The site on this target is a small patch where helix, strand and loop meet, and its chemistry is mixed. Several acidic side chains stand close together, so a binder needs positive charge in the right places. Between them lie small and oily residues, alanines and methionines, which offer modest surfaces to cover, and exposed backbone that can still take hydrogen bonds. A binder must answer the charge without losing the close fit.

The target is the TubC N-terminal docking domain-containing protein from unclassified Autographiviridae. The binder is a nanobody, a single antibody domain that reaches its target mainly through three loops, CDR1 to CDR3. Structures and outcomes alike are computed, read from modelled complexes and not measured at the bench.

Target sequence: MITQKDLFARVQALGLTIRKTEGGDYRIAYPFPPGGPLPMRHALKIKERIEAMAAYTDDRDDAYGTAIHMSKPAAVAAAHKALLAAG

Starting binder sequence: EVKLVESGGGLVQPGGSLRLSCAASGSNFRFHSMGWYRQTPGKQRDLVADIIHALFTNYGDSVKGRFTISRDNTKNTVYLQMNSLKPEDTAVYYCYGERGRSPDYWGQGTQVTVSS

A model of the two together, with the target as the first chain:
């Protein structure tokens, strides 16, 4: 079984964010887009879209498998399009 | 504690459409995946569609191109848009949710009847 430290390293290497929630789930999400500061209303809309695309599970194997799926080019392209639609 | 409630079932003519909804109550967590199975009397439940988080979908062969699953990921709510319905789609449709380590959660089912 993959350790939590190894899981976090692998997910981060895929270009995604990961954290463990207080409820015991792993949350995997696309990172906030790179760039300088944004107006608050724009940043909030992007955060809403990131959260709508976030994956949650309390199983480490599910977390890693989902992260692999989320990192595939087609998935990244779809996520980027969804973030632009928030704008 | 956690309860899944289906809605939107009913009687429809062949070629018609229905939209099923399923909402979770009593959960303090977000399901990893949600989806739909259907069952006719004397048969096992068959996968209709599921969706992992908001992007990855999977469909049973007999419903591809006619049914569309979608999810409001932040509300633990899943939808099934059923178009071009056929008598063969007649079944009880069950919603399910999967968190990961715990057993799956199931709704009580909603009847869909496609009949002329």
């Amino acid at each position: 079984m993959i350790t939590q430290k190894d899981l976090f390293a692998r997910v981060q290497a895929l270009g995604l964010t990961i954290r463990k929630t207080e409820g015991g789930d792993y949350r995997i999400a696309y990172p906030f887009p790179p760039g300088g500061p944004l107006p608050m209303r724009h940043a909030l809309k992007i955060k809403e879209r990131i959260e709508a695309m976030a994956a949650y599970t309390d199983d480490r194997d599910d977390a890693y498998g989902t992260a692999i799926h989320m990192s595939k080019p087609a998935a990244v392209a779809a996520a980027h399009k969804a973030l632009l639609a928030a704008g | 504690e956690v309860k899944l409630v289906e809605s939107g079932g009913g009687l429809v003519q062949p070629g018609g459409s229905l939209r099923l909804s399923c909402a979770a109550s009593g959960s303090n967590f977000r399901f990893h995946s949600m989806g739909w199975y259907r069952q006719t009397p004397g048969k096992q439940r068959d996968l209709v569609a599921d969706i992992i988080h908001a992007l990855f979908t999977n469909y049973g062969d007999s419903v591809k191109g006619r049914f569309t699953i979608s999810r409001d990921n932040t509300k633990n709510t899943v939808y099934l848009q059923m178009n071009s319905l056929k008598p063969e789609d007649t079944a009880v449709y069950y919603c399910y949710g999967e968190r990961g380590r715990s057993p799956d959660y199931w709704g009580q089912g909603t009847q869909v009847t496609v009949s002329s």

Numbering runs sequentially along each chain. In the starting model, binder R30 in CDR1 forms a salt bridge with target E51, and its neighbour H32 lies against target Y56, T57 and D62. In CDR2, H53 hydrogen-bonds to the backbone of target M53 and F56 rests on target H69. In CDR3, R99 forms salt bridges with target D25 and D58, while R101 lies over target D58 and D59. Each step below is compared with the working design, the best binder so far.

### Step 1: R30Y, H32V, H53W

With R30Y, H32V and H53W applied together, binding to the target is presumably greatly reduced, and the starting binder remains the working design. R30 gives up its salt bridge with target E51 and its hydrogen bonds to the backbone of E51 and A54. H32 had also hydrogen-bonded to target T66, and H53 had covered target A55 and M70. The model finds no dependable placement for the new side chains. Neither tyrosine nor valine carries a positive charge, which probably suits this acidic site poorly, but the three effects cannot be separated.

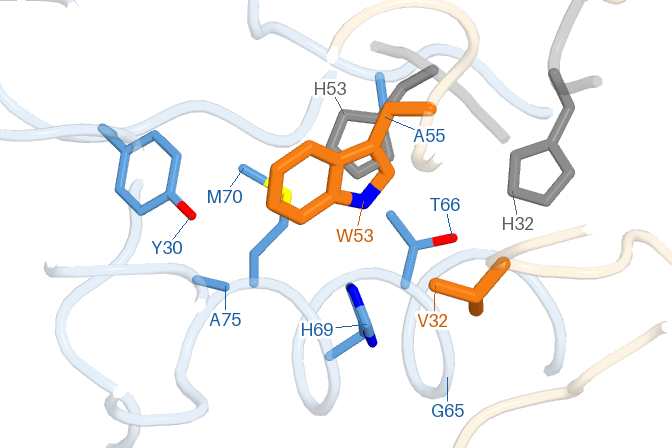
Close-up of H53W and H32V near target Y30, A55, T66, H69 and M70, with the old side chains in gray, the new ones in orange and the target in blue. Here and below, any dashes link polar atoms that lie close in one sampled model; a bond that most other predictions lack is treated as absent in the text.

### Step 2: F56K, R101Q

With F56K in CDR2 and R101Q in CDR3, the binder is expected to bind far less tightly, so the starting binder is kept. F56 had rested on target H69. R101 had lain over target D58 and D59, with its own backbone hydrogen-bonded to D58. No reliable pose emerges for either replacement. Glutamine is neutral, so the loss of positive charge beside two aspartates may contribute, though F56K could matter just as much.

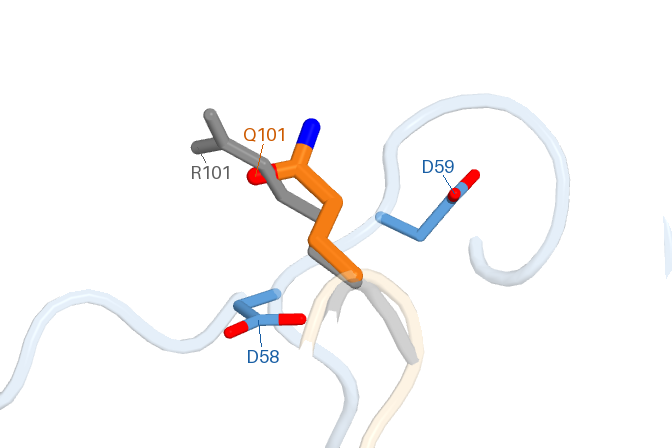
Close-up of R101Q beside target D58 and D59, with the variant laid onto the earlier design's pose.

### Step 3: F29L

Change: F29L, a single substitution in CDR1. Predicted verdict: strongly destabilizing for binding. The working design is unchanged. F29 only grazes target D25, and the model cannot place the leucine with confidence. So slight a contact does not explain so large a predicted loss. The cause may lie in how the loop is held, but nothing here shows that.

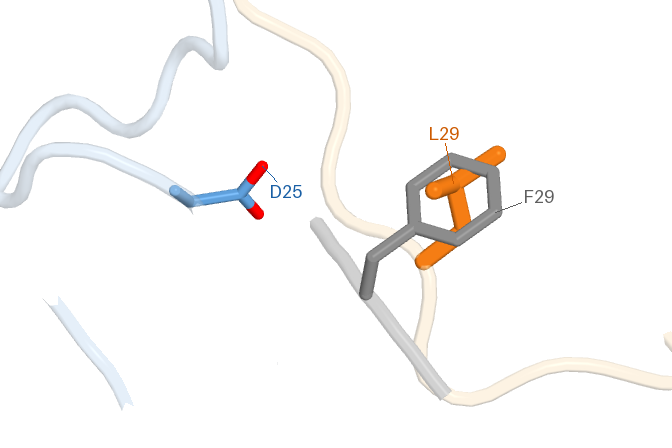
Close-up of F29L near target D25.

### Step 4: F29L, H32R, A54L

Introduced together into the starting binder, F29L, H32R and A54L are predicted to be an improvement for binding, and the triple variant becomes the working design. R32 forms a salt bridge with target D62 and still touches T57, whereas H32 had lain on Y56 and hydrogen-bonded to T66. H53 now makes a hydrogen bond to T66 in place of its bond to the M53 backbone. L29 and L54 touch the target as lightly as the residues they replace. Pairing a positive arginine with an acidic aspartate is a plausible source of the gain, but the three changes are not isolated. F29L, predicted to be harmful alone, is at least tolerated in this company.

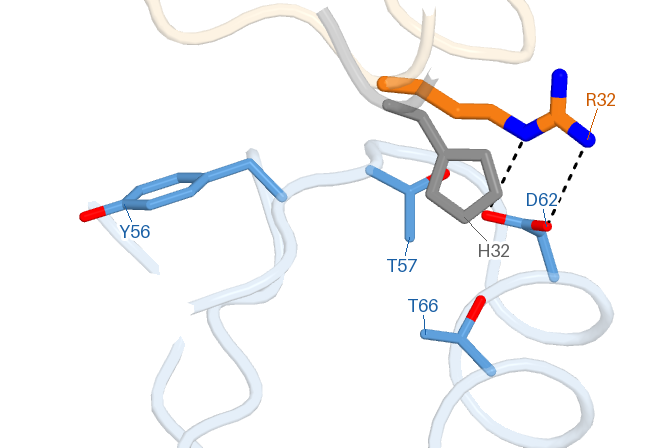
Close-up of H32R near target Y56, T57, D62 and T66.

### Step 5: H53P

With H53P applied to the new working design, binding to the target is presumably greatly reduced, and the substitution is not carried forward. H53, in CDR2, lies against target A55 and T66 and hydrogen-bonds to T66. Proline's side chain cannot make a hydrogen bond, which fits the predicted loss, and the model gives it no settled position.

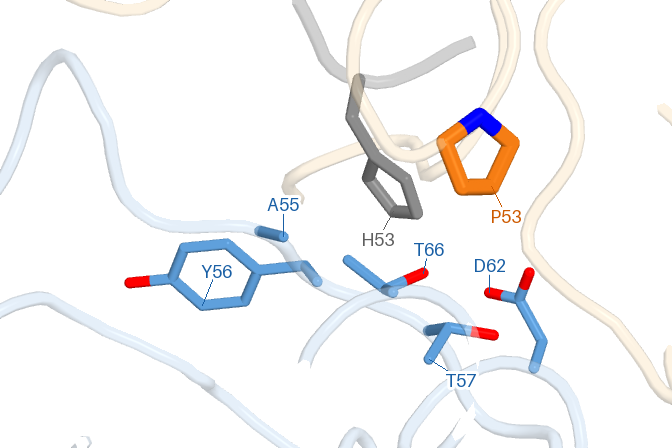
Close-up of H53P near target A55 and T66, with the variant laid onto the earlier design's pose.

### Step 6: F31L, G100Q

With F31L in CDR1 and G100Q in CDR3, the binder is expected to bind far less tightly, and the working design stands. Here the new contacts can be seen. L31 brushes target Y56 much as F31 did, while Q100 now lies against target D59. Next to it, R99 loses its hydrogen bond to the G23 backbone and its own backbone's bond to T57. A larger side chain at position 100 may disturb the neighbouring arginine, although F31L cannot be excluded as a cause.

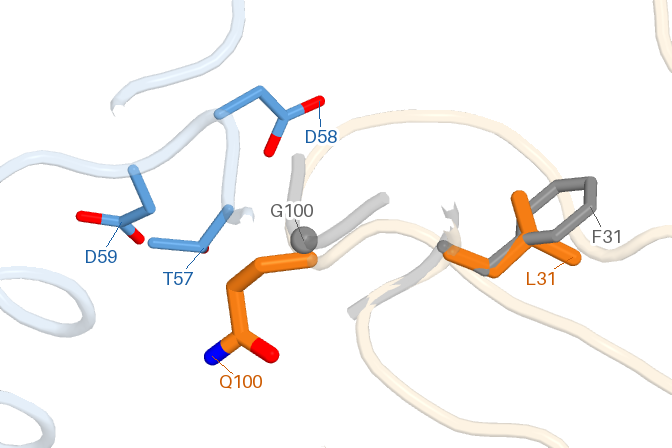
Close-up of G100Q and F31L near target T57, D58 and D59.

### Step 7: R32G, R99G, R101K

Change: R32G, R99G and R101K together. Predicted verdict: strongly destabilizing for binding. None of the three is kept. R32 had its salt bridge with target D62, and R99 had salt bridges with D25 and D58 as well as a hydrogen bond to the G23 backbone. Glycine has no side chain with which to replace any of these. Lysine at 101 keeps the positive charge, but its own effect is hidden by the two glycines.

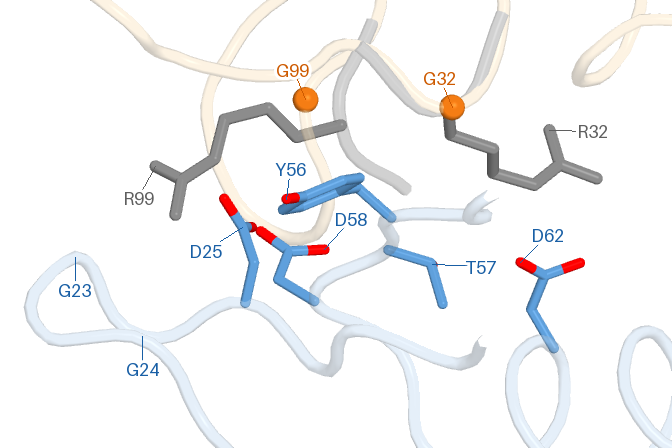
Close-up of R99G and R32G near target G23, D25, D58 and D62, with the variant laid onto the earlier design's pose.

### Step 8: R32Y, F56N

Introduced into this binder, R32Y and F56N together are predicted to be a severe setback for binding, and the working design is retained. R32 pairs with target D62 and touches T57, while F56 covers target H69. Tyrosine is aromatic but uncharged, so it cannot restore the salt bridge, and asparagine is smaller and more polar than phenylalanine. Either change could be responsible, and the model settles on no clear pose for them.

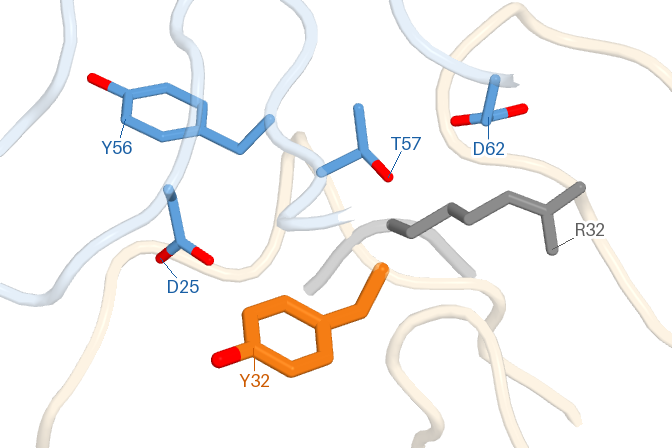
Close-up of R32Y near target Y56, T57 and D62, with the variant laid onto the earlier design's pose.

### Step 9: R30W, R99H, R101H

With R30W, R99H and R101H applied, binding to the target is presumably much reduced, and all three arginines stay. They face target E51, the D25 and D58 pair, and the D58 and D59 pair respectively. Tryptophan is neutral and histidine is usually only weakly charged, so the substitutions probably drain positive charge from an acidic site. Which of them costs most is unresolved.

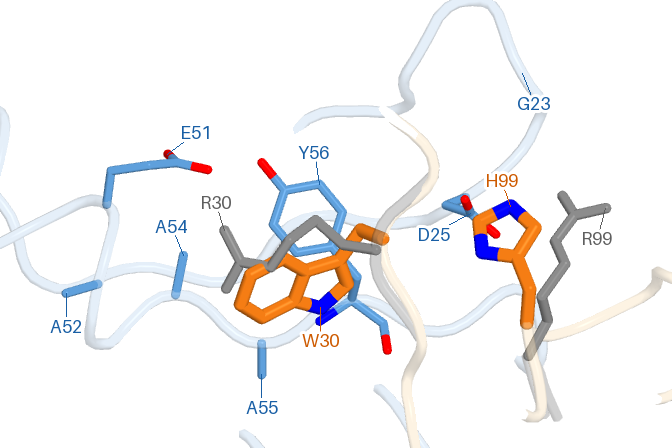
Close-up of R30W and R99H near target G23, D25, E51 and Y56, with the variant laid onto the earlier design's pose.

### Step 10: L54A, G100Y

With L54A in CDR2 and G100Y in CDR3, the binder is expected to bind far less tightly, so neither is adopted. L54 only grazes target A52 and M53, and G100 sits just as lightly beside T57, D58 and D59. The bulk of tyrosine may be hard to fit where glycine was, but L54A changes at the same time and no trustworthy pose is available to divide the blame.

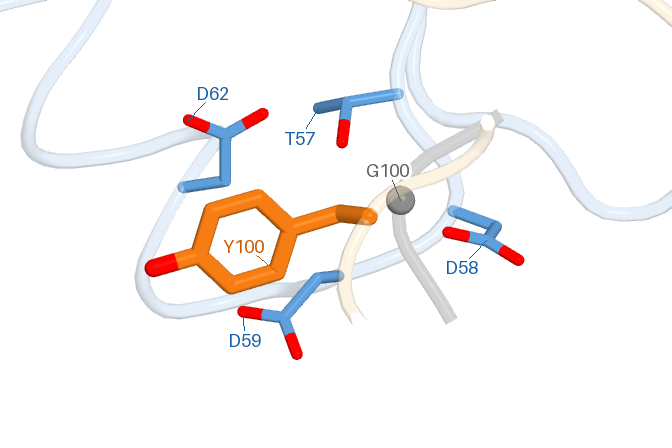
Close-up of G100Y near target T57, D58, D59 and D62.

### Step 11: L54H

Change: L54H, alone in CDR2. Predicted verdict: stabilizing for binding. It joins the working design. Where L54 merely grazed target A52 and M53, H54 hydrogen-bonds to the M53 backbone and lies against M53 itself. Histidine can make a polar bond that leucine's side chain cannot, a likely reason for the gain. The surroundings shift too: L29 now contacts target G23, and R30 trades its bonds to the E51 and A54 backbone for a bond from its own backbone to D25.

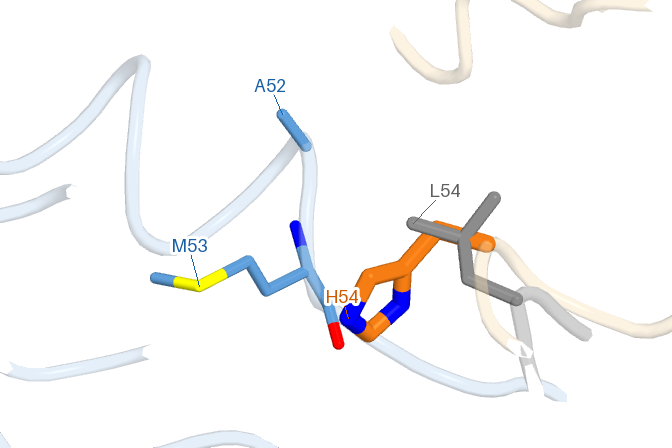
Close-up of L54H near target A52 and M53.

### Step 12: N28D, L29F, R32H

Introduced into this binder, N28D, L29F and R32H are together predicted to be a severe setback for binding, and the working design keeps all three original residues. N28 lies near target E22, G23 and D25, L29 touches G23, and R32 holds its salt bridge with D62. An aspartate at 28 would add negative charge near acidic residues, a plausible handicap, but the other two changes could account for the loss equally well.

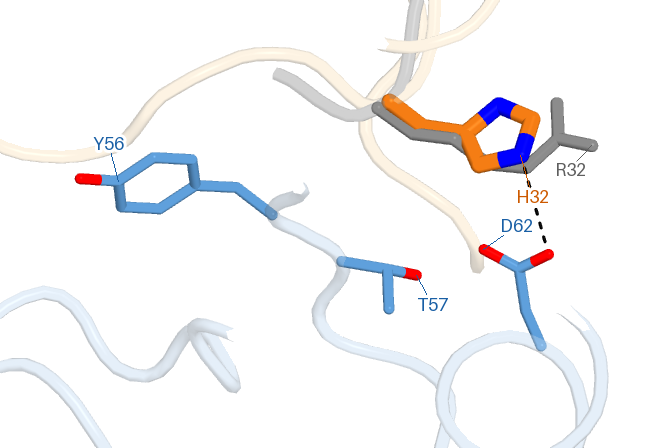
Close-up of R32H near target Y56, T57 and D62.

### Step 13: R101G

With R101G applied alone, binding to the target is presumably greatly reduced, and R101 remains. The arginine's side chain covers target D58 and D59, and its backbone hydrogen-bonds to D58. Glycine removes the whole side chain, and with it a positive charge next to two acidic residues, which probably explains much of the loss.

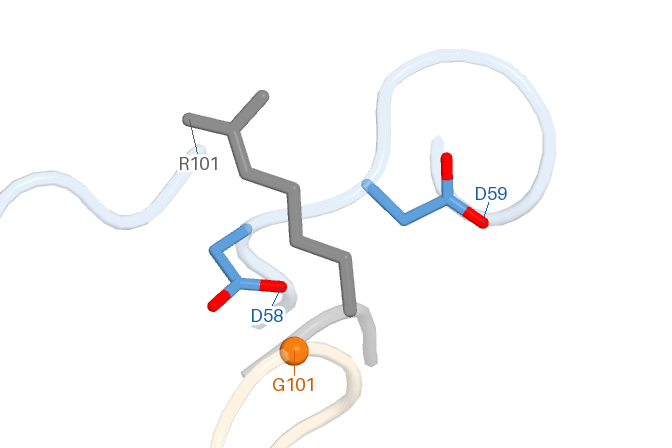
Close-up of R101G beside target D58 and D59.

### Step 14: H53P, D104P

With H53P in CDR2 and D104P in CDR3, the binder is expected to bind more tightly, and both prolines enter the working design. H53 had been lying against target A55, and P53 makes no lasting contact. Position 104 touches nothing on the target before or after. R30 gains contact with D25, while F56 leaves H69. These small shifts do not explain the gain. H53P was predicted to be harmful in step 5, but there it came without D104P and with leucine at 54, so its effect appears to depend on its surroundings.

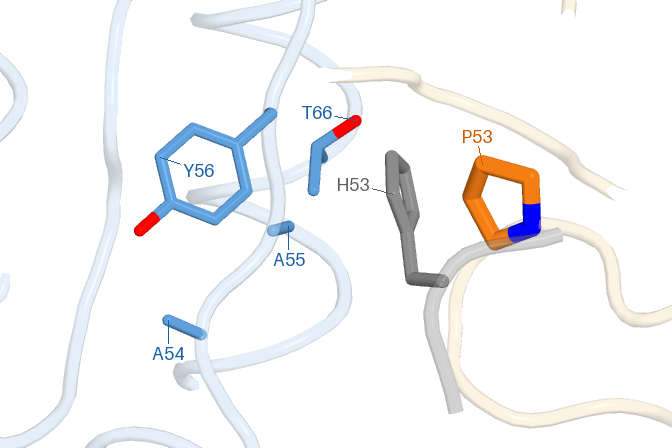
Close-up of H53P near target A54, A55, Y56 and T66.

### Step 15: R99T, R101K

Change: R99T and R101K. Predicted verdict: strongly destabilizing for binding. The working design is unaltered. R99 holds salt bridges with target D25 and D58 and a hydrogen bond to the G23 backbone. Threonine is shorter and uncharged, so it cannot form those salt bridges. R101K may add to the damage, but it has not been tried alone.

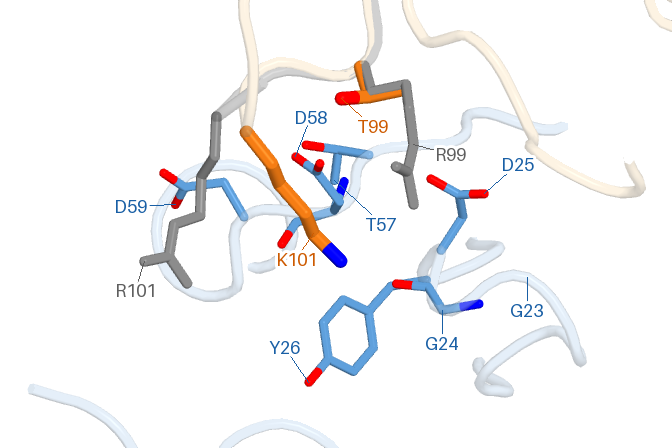
Close-up of R99T and R101K near target G23, D25, D58 and D59, with the variant laid onto the earlier design's pose.

### Step 16: R30L

Introduced into this binder, R30L by itself is predicted to be a severe setback for binding, and R30 is retained. The arginine forms a salt bridge with target E51, hydrogen-bonds to Y56 and lies against D25 and Y56. Leucine is oily and uncharged, so it can form neither the salt bridge nor the side-chain hydrogen bond, a likely cause of the loss.

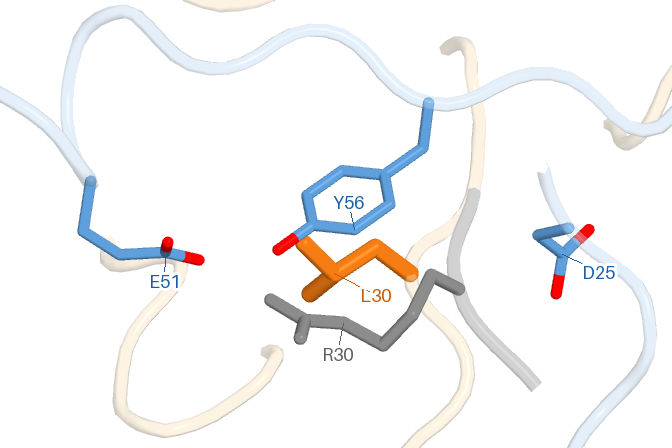
Close-up of R30L near target D25, E51 and Y56, with the variant laid onto the earlier design's pose.

### Step 17: H54F, G100D

With H54F and G100D applied, binding to the target is presumably much reduced, and neither is kept. H54 bonds to the M53 backbone and covers M53 and M70. Phenylalanine could offer oily surface but not the hydrogen bond. D100 would bring a negative charge close to target D58, which is also unfavourable. The two effects remain entangled.

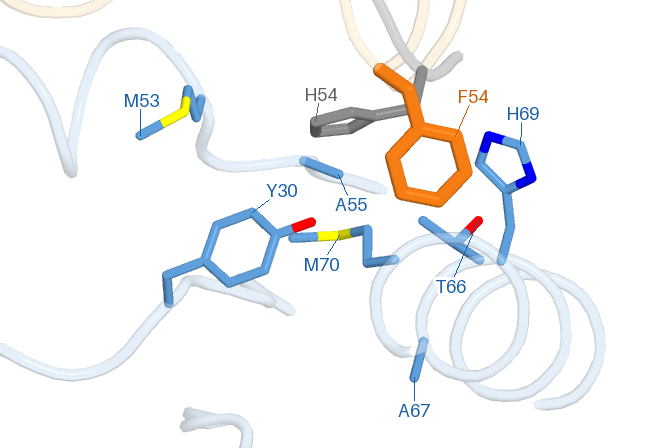
Close-up of H54F near target M53, A55, H69 and M70, with the variant laid onto the earlier design's pose.

### Step 18: G100H

With G100H alone, the binder is expected to bind far less tightly, so glycine stays. G100 makes only light contact with target T57 and D58. Since a single substitution brings the loss, the likeliest reading is that a side chain of this size fits poorly here, though the model offers no firm pose to confirm it.

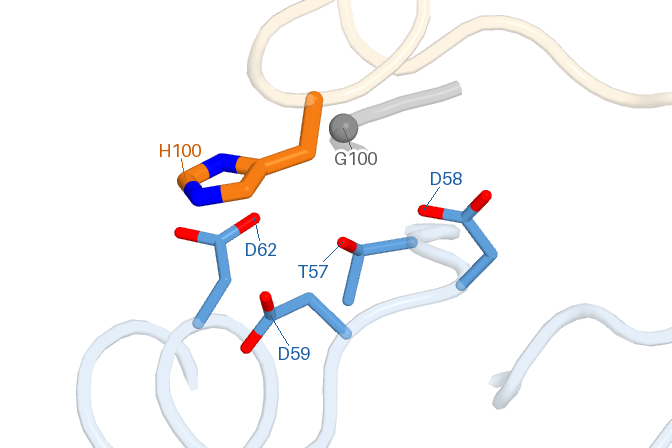
Close-up of G100H near target T57, D58, D59 and D62.

### The final design

The best design overall is the one reached at step 14. It differs from the starting binder by F29L, H32R, H53P, A54H and D104P, and is predicted to bind far better.

Final binder sequence: EVKLVESGGGLVQPGGSLRLSCAASGSNLRFRSMGWYRQTPGKQRDLVADIIPHLFTNYGDSVKGRFTISRDNTKNTVYLQMNSLKPEDTAVYYCYGERGRSPPYWGQGTQVTVSS

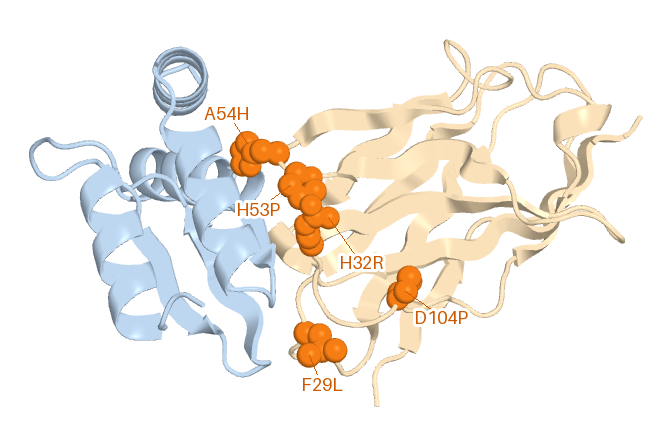
The whole final complex, with the target in pale blue, the binder in pale orange and the side chains that differ from the start as orange spheres.

### What this target wants from a binder

The predictions favor a binder that meets the acidic patch with arginines. Position 30 needs a long, positive side chain for target E51, and the loss with R30L alone supports this most directly. Position 101 also favors arginine beside D58 and D59, since glycine alone is predicted to be costly; lysine there is unsettled. R99, bridging D25 and D58, and R32, paired with D62, look equally well suited, but their replacements were always tried in company, so that case is weaker.

Position 54 favors a side chain that can both hydrogen-bond to the M53 backbone and cover M53. Histidine improves on leucine in a clean comparison. Position 100 favors glycine: histidine alone is predicted to be harmful, and glutamine, tyrosine and aspartate all appear in variants that lose.

Some lessons depend on context. Leucine at 29 and proline at 53 are each predicted to hurt in one setting, yet belong to improved combinations in another. The roles of F31 and F56 remain open. What the predictions advise against is giving up the arginines for neutral residues or adding bulk at position 100. New negative charge near the target's acidic residues is also a reasonable thing to avoid, although no variant tests it alone.